Editing an antibody Fv against a CBS domain-containing protein from Haloquadratum walsbyi

The starting design is an antibody Fv that sits across a helix of the target, a CBS domain-containing protein from Haloquadratum walsbyi, and reaches the strand and tail beside it. All structures and binding changes here come from a model's assessment of each variant's interface, so they are computed rather than measured.

Target sequence: MSTPATYRDSTQLCLPCETVAEFRESLNEQFVITVVTGDDDCCIIGSPVEIESVTRFLVRRGVLTQ

Starting design: VH: DVQLKQSGSSLVQPSQSLSVTCTVSGFSGPYYWDHWVRQSPGKGLEWLGVILLGNNHHYNAAFISRLSITKDNSKSQVFFKMNSLQARDTAIYYCARKDIDTDEPTAMEYWGQGTSVTVSS VL: DIQVTQTPSSLSASLGGKVTITCKTSQDVSNYLAWYQHKPGKGPRLLIHYASNLQPGIPSRFSGSGSGRDYSFSISNLEPEDIATYYCLQYYGPLTFGGGTKLEIK

Folding the sequences together gives this model.
């Protein structure tokens, strides 16, 4: 598994793609993020503060576990 | 009363690895991120990395080849490992917790007592 | 990387006085800037987050302000317990601390 050099300074939150797909429209509307599709997972990529906000959004909708 | 208790540490030989365990008690929130920070003589505070929800993490680019942060949620423990230590890695190492279930993004509110690490020359 | 320049590196001030510390960032951090107090033998103590939001239990003589790339931190009515090193932290991007300011009280 390799990450392009441009993503090394960004925070990634990787989830099952079906979970990301369920919220993709809402996530793109509310946050400055990029979604990268892998073999098994989809990764939401953004600044640390954007990913913290994305995490809060998803946690409050019951789709993330610690 | 939130406490982050770090394992004691020690004198490390050059090129060896450092391992520190941070054990958390009294934290009431269900969701959090755990950071690692060090303070070295002359450099002040330096961020090393963070472990997020699940197995997600973000390491400082300067340390990415030598750093591993993992956790065991059932024991409320976070594990820090850094390989290939040299004299410049002599520092006090801290774990720090950020509550992510807040109204806005925050900084780390809860800190361990620090683990003093000396790399012999 | 977002560079953080904190000035001054050291300060000496009188009890009851006021000091101001500044941090400049190499890019806009949108108020995602915190201030920490650090004393020997203890972990850092978070004083202020989001540029100006005082943490619970922190006295109101501590204050923060600024926006964009320019941030300030002040302590008024200095007390002996304020002897410490102070750091800013930007947390918009990969976390970067300022170089620190050592405060002494004479």
């Amino acid at each position: 598994m390799s990450t392009p050099a441009t993503y090394r300074d960004s925070t990634q939150l990787c989830l099952p793609c079906e979970t990301v797909a369920e919220f993709r429209e809402s996530l793109n509307e509310q946050f400055v993020i990029t979604v990268v599709t892998g073999d098994d997972d989809c990764c939401i990529i953004g600044s640390p503060v954007e990913i913290e906000s994305v995490t809060r959004f998803l946690v409050r909708r019951g789709v993330l576990t610690q | 009363d939130v406490q982050l208790k770090q394992s004691g540490s020690s004198l490390v030989q050059p090129s060896q690895s450092l391992s520190v365990t941070c054990t958390v008690s009294g934290f009431s929130g269900p969701y959090y991120w755990d950071h690692w920070v060090r303070q070295s003589p002359g450099k002040g505070l330096e961020w090393l990395g963070v472990i997020l929800l699940g197995n997600n993490h973000h390491y400082n680019a300067a340390f990415i080849s030598r750093l591993s942060i993992t956790k065991d949620n059932s024991k409320s423990q976070v594990f820090f490992k850094m390989n290939s230590l040299q004299a410049r890695d002599t520092a006090i190492y801290y774990c720090a917790r950020k509550d992510i279930d807040t109204d806005e993004p925050t900084a780390m509110e809860y800190w361990g007592q620090g683990t003093s690490v000396t790399v012999s020359s | 990387d977002i560079q953080v320049t904190q000035t001054p590196s050291s300060l000496s001030a009188s009890l009851g006085g006021k000091v101001t510390i500044t941090c400049k960032t190499s890019q806009d951090v949108s108020n995602y800037l915190a201030w920490y107090q650090h004393k020997p033998g203890k972990g850092p103590r978070l004083l202020i987050h989001y540029a100006s939001n005082l943490q619970p239990g922190i006295p109101s003589r501590f204050s923060g302000s600024g926006s964009g790339r320019d941030y300030s931190f002040s302590i008024s009515n200095l007390e002996p317990e304020d002897i410490a090193t102070y750091y800013c932290l930007q947390y918009y991007g990969p976390l970067t601390f300022g170089g620190g300011t050592k405060l002494e009280i004479k």

Numbering runs sequentially along each chain, not by an antibody scheme. Heavy-chain CDR-H3 lies along the target helix, where its Lys98 and Asp101 form salt bridges with target Glu52 and Arg60, and its Ile100 rests against Glu52 and Thr55. CDR-H1 meets the helix and the terminal Gln66, while CDR-H2 spans the target's tail and the strand around Thr11 to Cys14. Light-chain Tyr32 and Tyr92 flank target Val49, and light-chain Pro94 lies against target Asp9.

Each mutant is built on the best design so far, which I call the reference, and is compared with it.

1. With threonine in place of light-chain Gly93, computed binding goes down. The CDR-L3 glycine only grazes target Pro48, and with threonine the model cannot place the antibody reliably. A branched side chain may crowd this spot, or the loop may need glycine's backbone freedom, but there are no dependable new contacts to check either idea against. The starting design remains the reference.

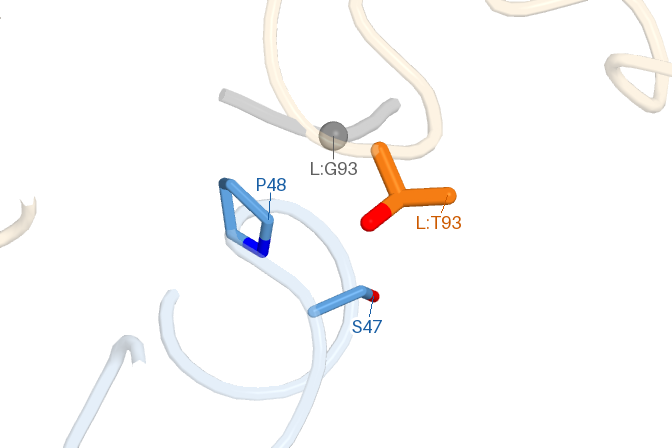
Threonine in place of light-chain Gly93 near target Ser47 and Pro48, with the old residue in gray, the new one in orange and the target's residues in blue. The close-ups each come from a single predicted structure, whose polar contacts are dashed; the text counts only contacts that most of the models share.

2. Aspartate in place of light-chain Tyr32 makes predicted affinity fall sharply. The CDR-L1 tyrosine covers target Val49, whereas the mutant has no trustworthy docked arrangement. A short, charged side chain is probably a poor substitute for a ring lying against a hydrophobic valine. Tyrosine stays.

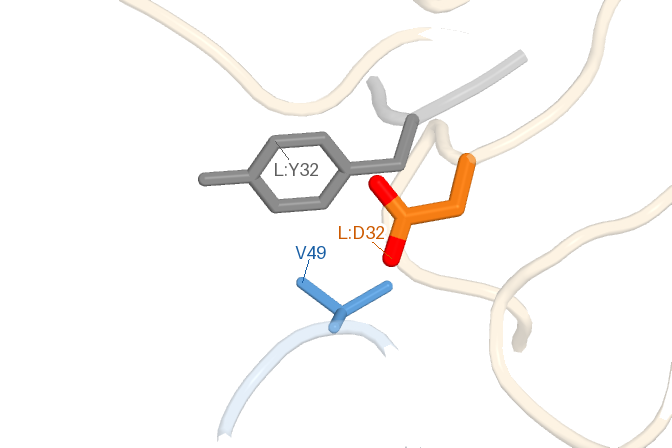
Aspartate in place of light-chain Tyr32, beside target Val49.

3. Putting tryptophan in place of heavy-chain Tyr31 leaves computed binding about level. Tyrosine touches target Val59 from CDR-H1, and the larger ring keeps that contact while extending to Leu64, Thr65 and Gln66. There is evidently room for it in the model, but covering more surface does not automatically improve an interface. The edit is not kept.

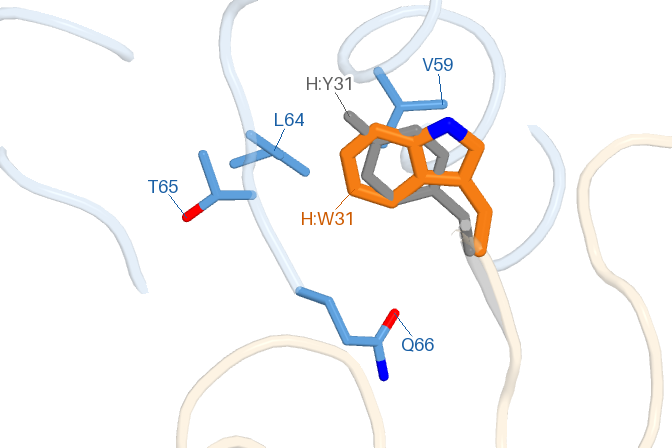
Tryptophan in place of heavy-chain Tyr31, with target Val59, Leu64, Thr65 and Gln66.

4. This mutant has lysine in place of heavy-chain Ile100 and threonine in place of light-chain Tyr92, and it is predicted to bind much more weakly. In the reference, the isoleucine lies against target Glu52 and Thr55 and its backbone hydrogen-bonds to Arg56, while the tyrosine contacts Val49. The mutant's placement is too uncertain to read contacts from. Lysine could bring a positive charge uncomfortably near Arg56, and threonine offers Val49 less surface, but the blame cannot be divided. Both edits are dropped.

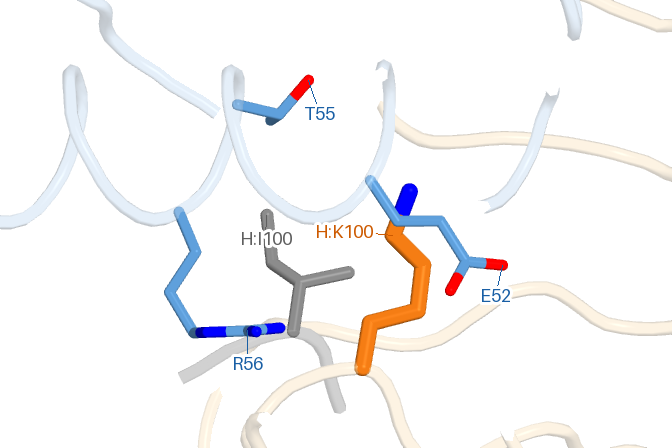
Lysine in place of heavy-chain Ile100, with target Glu52, Thr55 and Arg56.

5. Predicted affinity rises with leucine in place of heavy-chain Trp33. The CDR-H1 tryptophan presses against target Ile51 and Glu52, while leucine only brushes Glu52. Elsewhere, heavy-chain Asp103 gains a salt bridge to target Arg60, and contacts disappear between heavy-chain His58 and target Ser10, heavy-chain Pro105 and target Glu52, and light-chain Tyr92 and target Val49. These contacts do not readily explain the gain, though the bulky indole may have been an awkward fit against the helix. This mutant becomes the reference.

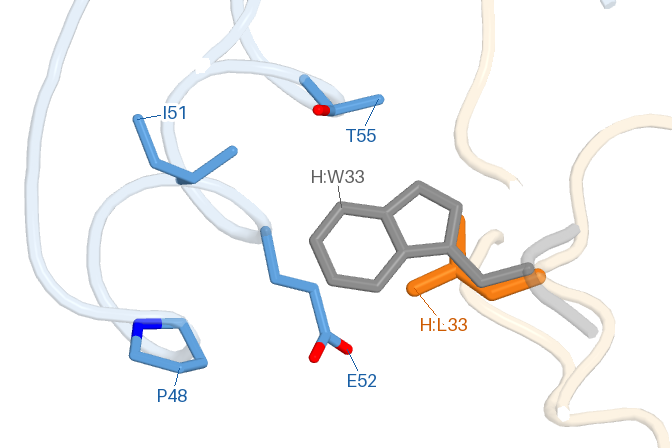
Leucine in place of heavy-chain Trp33, facing target Pro48, Ile51, Glu52 and Thr55.

6. Asparagine in place of heavy-chain Gly54 sends computed binding down. The CDR-H2 glycine makes only glancing contact with target Leu64 and Thr65. Asparagine settles against Leu15 and Leu64 but forms no hydrogen bond with the target. My inference is that its polar amide is partly buried among leucines without a partner to compensate. The reference is unchanged.

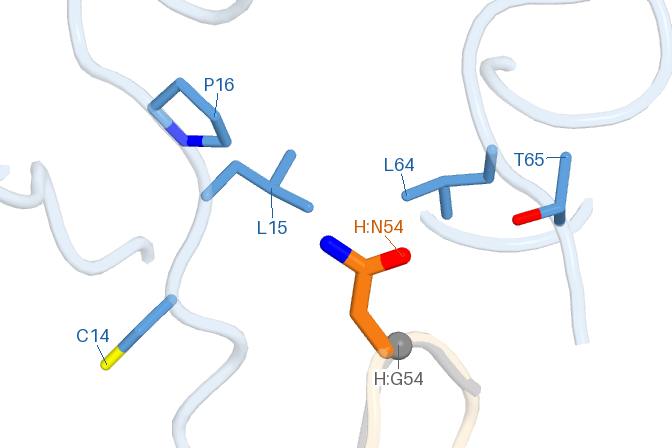
Asparagine in place of heavy-chain Gly54, among target Cys14, Leu15, Pro16, Leu64 and Thr65.

7. With glutamine in place of heavy-chain Gly54, the antibody is predicted to bind more tightly. Where glycine hardly reaches the target, glutamine lies against Leu15 and Leu64 and hydrogen-bonds to both the side chain and the backbone of Thr65, with a backbone-to-backbone bond as well. Its extra methylene plausibly lets the amide find partners that asparagine cannot reach. Heavy-chain Asn56 also picks up contact with target Cys14, heavy-chain Thr102 hydrogen-bonds to Arg56, and light-chain Tyr92 returns to Val49, although the salt bridge from heavy-chain Asp103 is lost. The reference now carries heavy-chain Leu33 and Gln54.

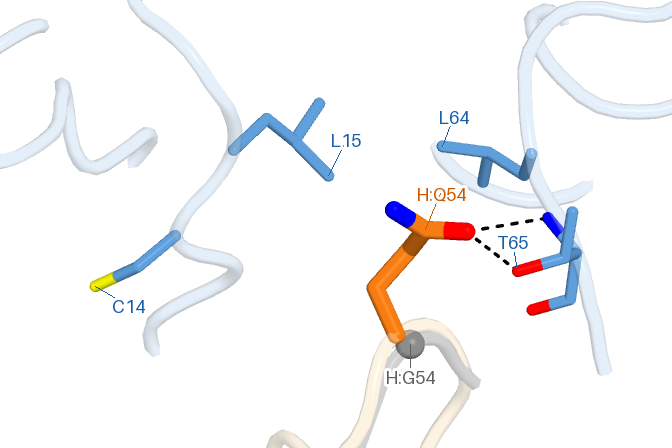
Glutamine in place of heavy-chain Gly54, with target Cys14, Leu15, Leu64 and Thr65.

8. Asparagine in place of heavy-chain Tyr32, together with leucine in place of heavy-chain Pro105, produces a large fall in predicted affinity. The asparagine keeps the backbone hydrogen bond to target Gln66 but loses the ring's contact with it. In CDR-H3, proline touches target Glu52, whereas leucine meets Val49 and Glu50, and the whole antibody shifts. New hydrogen bonds form from heavy-chain Pro30, His35 and Asn56 to target Gln66, Glu52 and Gln12, respectively, but heavy-chain Gln54 loses Leu15 and its bonds to the Thr65 backbone. Disturbing that anchor may be the cost, and either edit could be responsible. Neither is kept.

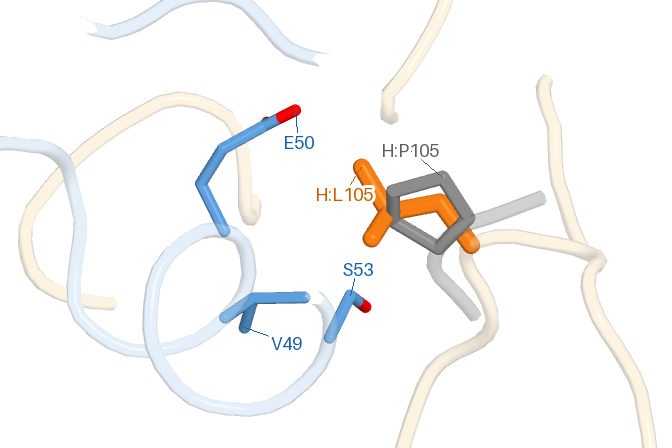
Leucine in place of heavy-chain Pro105 near target Val49, Glu50 and Ser53, with the old binder laid onto the new pose.

9. Computed binding goes down when the edit is lysine in place of heavy-chain Tyr32. Tyrosine holds target Gln66 through its ring and backbone, while lysine makes no lasting contact with the target. Heavy-chain Pro30 and Tyr31 gain contacts with target Val59 and Arg60, but heavy-chain Leu53 lets go of Leu64 and Gln66, and heavy-chain Gln54 loses its backbone-to-backbone bond with Thr65. As in mutant 8, removing the ring accompanies a looser hold on the tail, suggesting that it supports the neighboring loop too. The reference keeps its tyrosine.

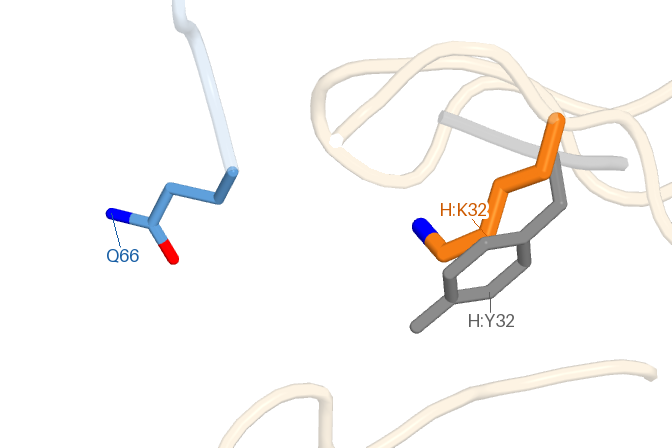
Lysine in place of heavy-chain Tyr32, near target Gln66.

10. Here there is tyrosine in place of heavy-chain Leu33 and leucine in place of heavy-chain Asp101, and predicted affinity rises. Leu33 only skims target Glu52, while tyrosine rests against it and hydrogen-bonds to Thr55. A ring slimmer than tryptophan's, tipped with a hydroxyl, may suit this partly polar face of the helix. At heavy-chain 101, the salt bridge to target Arg60 gives way to light contact with Arg56, Val59 and Arg60. That bridge is dispensable in this combination, but neither edit is tested alone, so the credit stays with the pair. Both join Gln54 in the new reference.

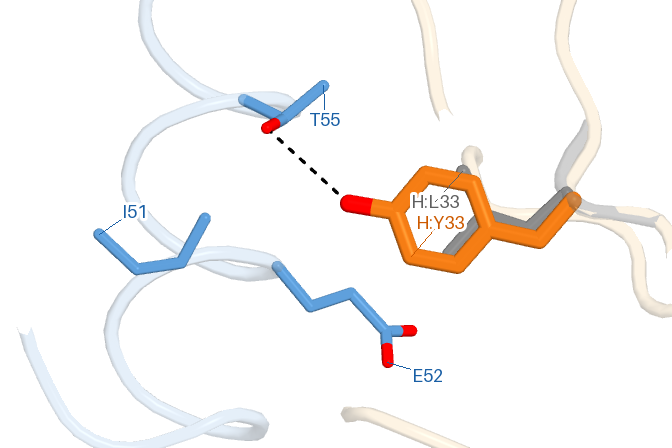
Tyrosine in place of heavy-chain Leu33, with target Ile51, Glu52 and Thr55.

11. The mutant with lysine in place of heavy-chain Leu52 is predicted to bind more weakly. This CDR-H2 leucine lies just within reach of target Thr11 and Gln12, and lysine instead grazes Gln66. The larger changes are nearby: heavy-chain Tyr33 loses Glu52 and Thr55, and heavy-chain Gln54 leaves Leu15. New hydrogen bonds to the target backbone, from Gln54 to Thr3 and Ala5 and from heavy-chain Tyr31 to Leu64, apparently do not compensate. The leucine probably helps position its neighbors, and it is retained.

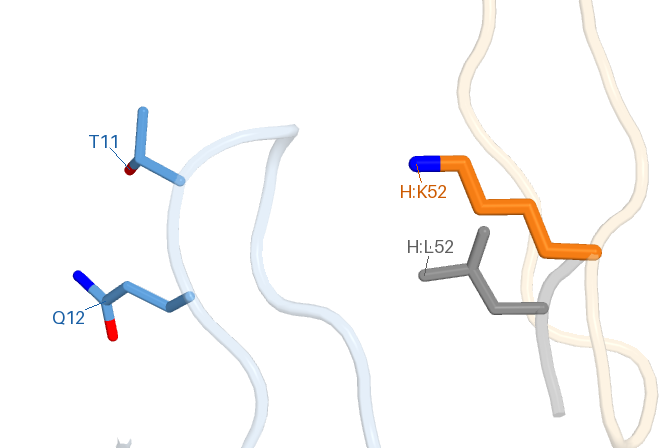
Lysine in place of heavy-chain Leu52, with target Thr11 and Gln12.

12. Glutamate in place of heavy-chain Pro30 makes little difference to predicted affinity. Both residues sit at the edge of CDR-H1 with only marginal contact to target Gln66. Heavy-chain Leu101 moves into closer contact with target Val59, to no clear benefit. The new charge probably stays in solvent, and the reference stands.

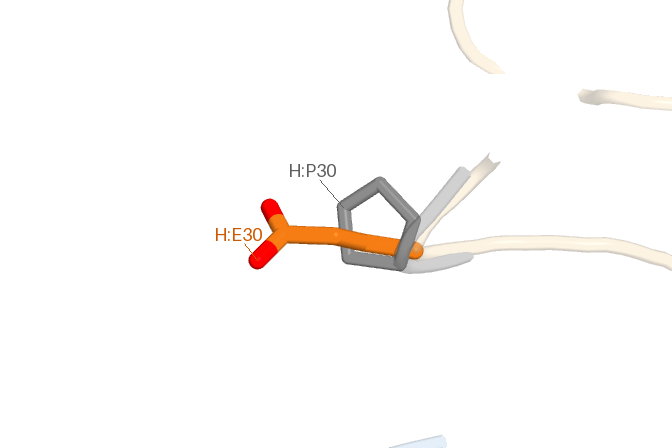
Glutamate in place of heavy-chain Pro30, with no target residue close enough to draw.

13. With phenylalanine in place of light-chain Tyr32, computed binding is essentially unchanged. Either ring lies against target Val49. Taken with the aspartate of mutant 2, this suggests that the nonpolar ring matters and the hydroxyl contributes little. The edit is not carried forward.

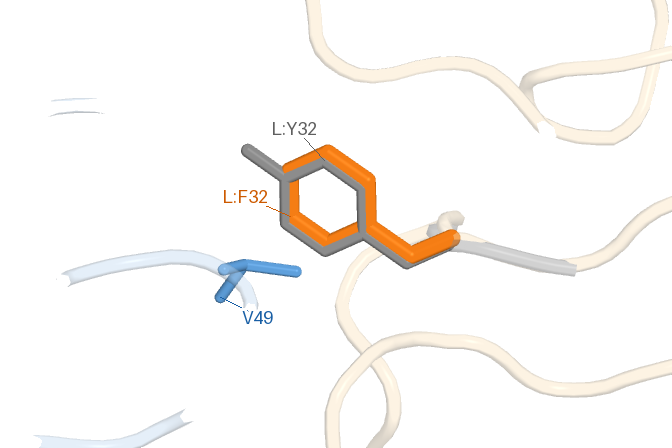
Phenylalanine in place of light-chain Tyr32, beside target Val49.

14. Predicted affinity holds steady with threonine in place of heavy-chain Glu104. The CDR-H3 glutamate only just reaches target Arg56, threonine has no consistent target contact, and heavy-chain Pro105 slips off target Glu52. Opposite charges that are merely near each other seem to add little here. The reference keeps glutamate.

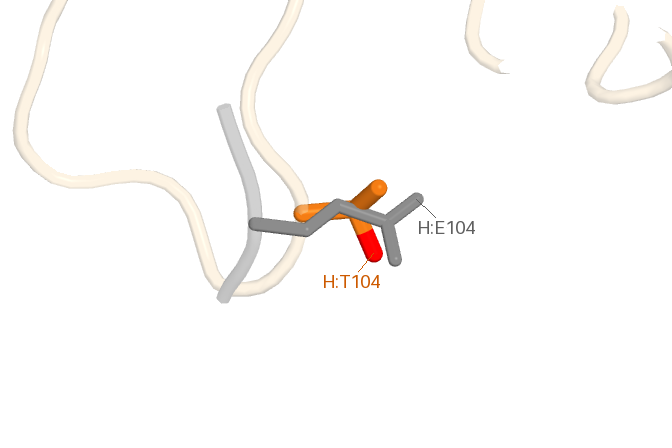
Threonine in place of heavy-chain Glu104, with no target residue near enough to be shown.

15. Proline in place of light-chain Leu95 gives about the same computed binding. Neither residue makes sustained contact with the target, and CDR-L3 appears to tolerate the stiffer backbone. The edit is not adopted.

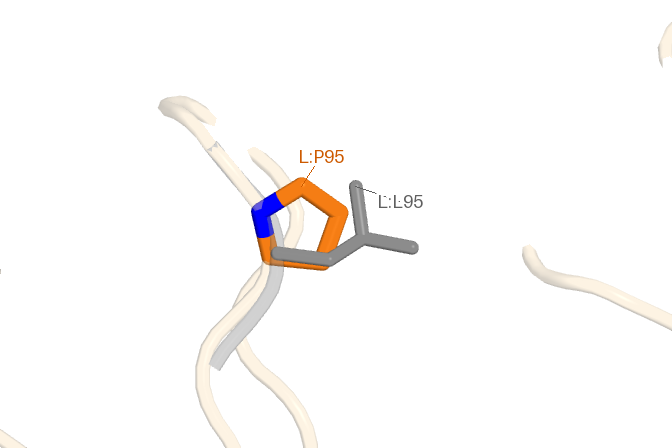
Proline in place of light-chain Leu95, with no target residue within drawing range.

The best design overall is mutant 10, which is predicted to bind far more tightly than the start and has a confidently modelled interface. It differs by heavy-chain Tyr33, Gln54 and Leu101.

Final design: VH: DVQLKQSGSSLVQPSQSLSVTCTVSGFSGPYYYDHWVRQSPGKGLEWLGVILLQNNHHYNAAFISRLSITKDNSKSQVFFKMNSLQARDTAIYYCARKDILTDEPTAMEYWGQGTSVTVSS VL: DIQVTQTPSSLSASLGGKVTITCKTSQDVSNYLAWYQHKPGKGPRLLIHYASNLQPGIPSRFSGSGSGRDYSFSISNLEPEDIATYYCLQYYGPLTFGGGTKLEIK

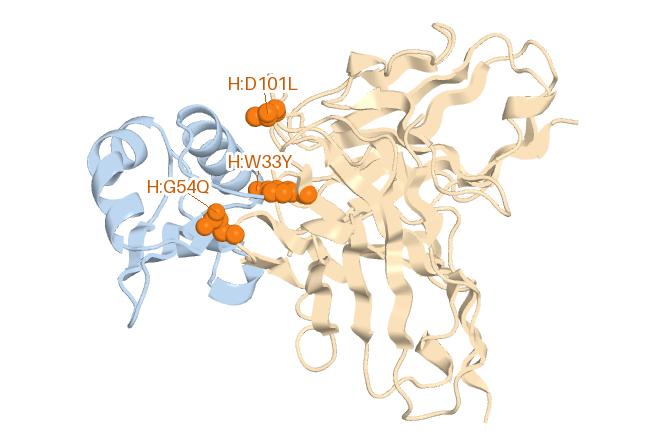
The whole final complex, with the target in pale blue, the binder in pale orange and the side chains that differ from the start as orange spheres.

The predictions favor a binder that holds the target's helix, tail and strand together. At the tail, they favor glutamine at heavy-chain 54, long enough to lie against target Leu15 and Leu64 and still hydrogen-bond to Thr65. Tyrosine at heavy-chain 32 covers Gln66, and leucine at heavy-chain 52 appears to support the arrangement. On the helix, they favor heavy-chain Tyr33 against Glu52 and Thr55, in combination with Leu101, and an aromatic ring at light-chain 32 over Val49. The final model also keeps heavy-chain Lys98 paired with target Glu52, Ile100 along the helix, and Asn56 and His58 hydrogen-bonded to the strand, though none of these is tested alone.

The predictions argue against aspartate at light-chain 32, threonine at light-chain 93, lysine at heavy-chain 32 or 52, and the shorter amide at heavy-chain 54. Changing heavy-chain Ile100 with light-chain Tyr92, or heavy-chain Tyr32 with Pro105, is also strongly disfavored for the pairs tried. Extra bulk at heavy-chain 31 and the peripheral edits at heavy-chain 30 and 104 and light-chain 95 are tolerated but bring no predicted gain.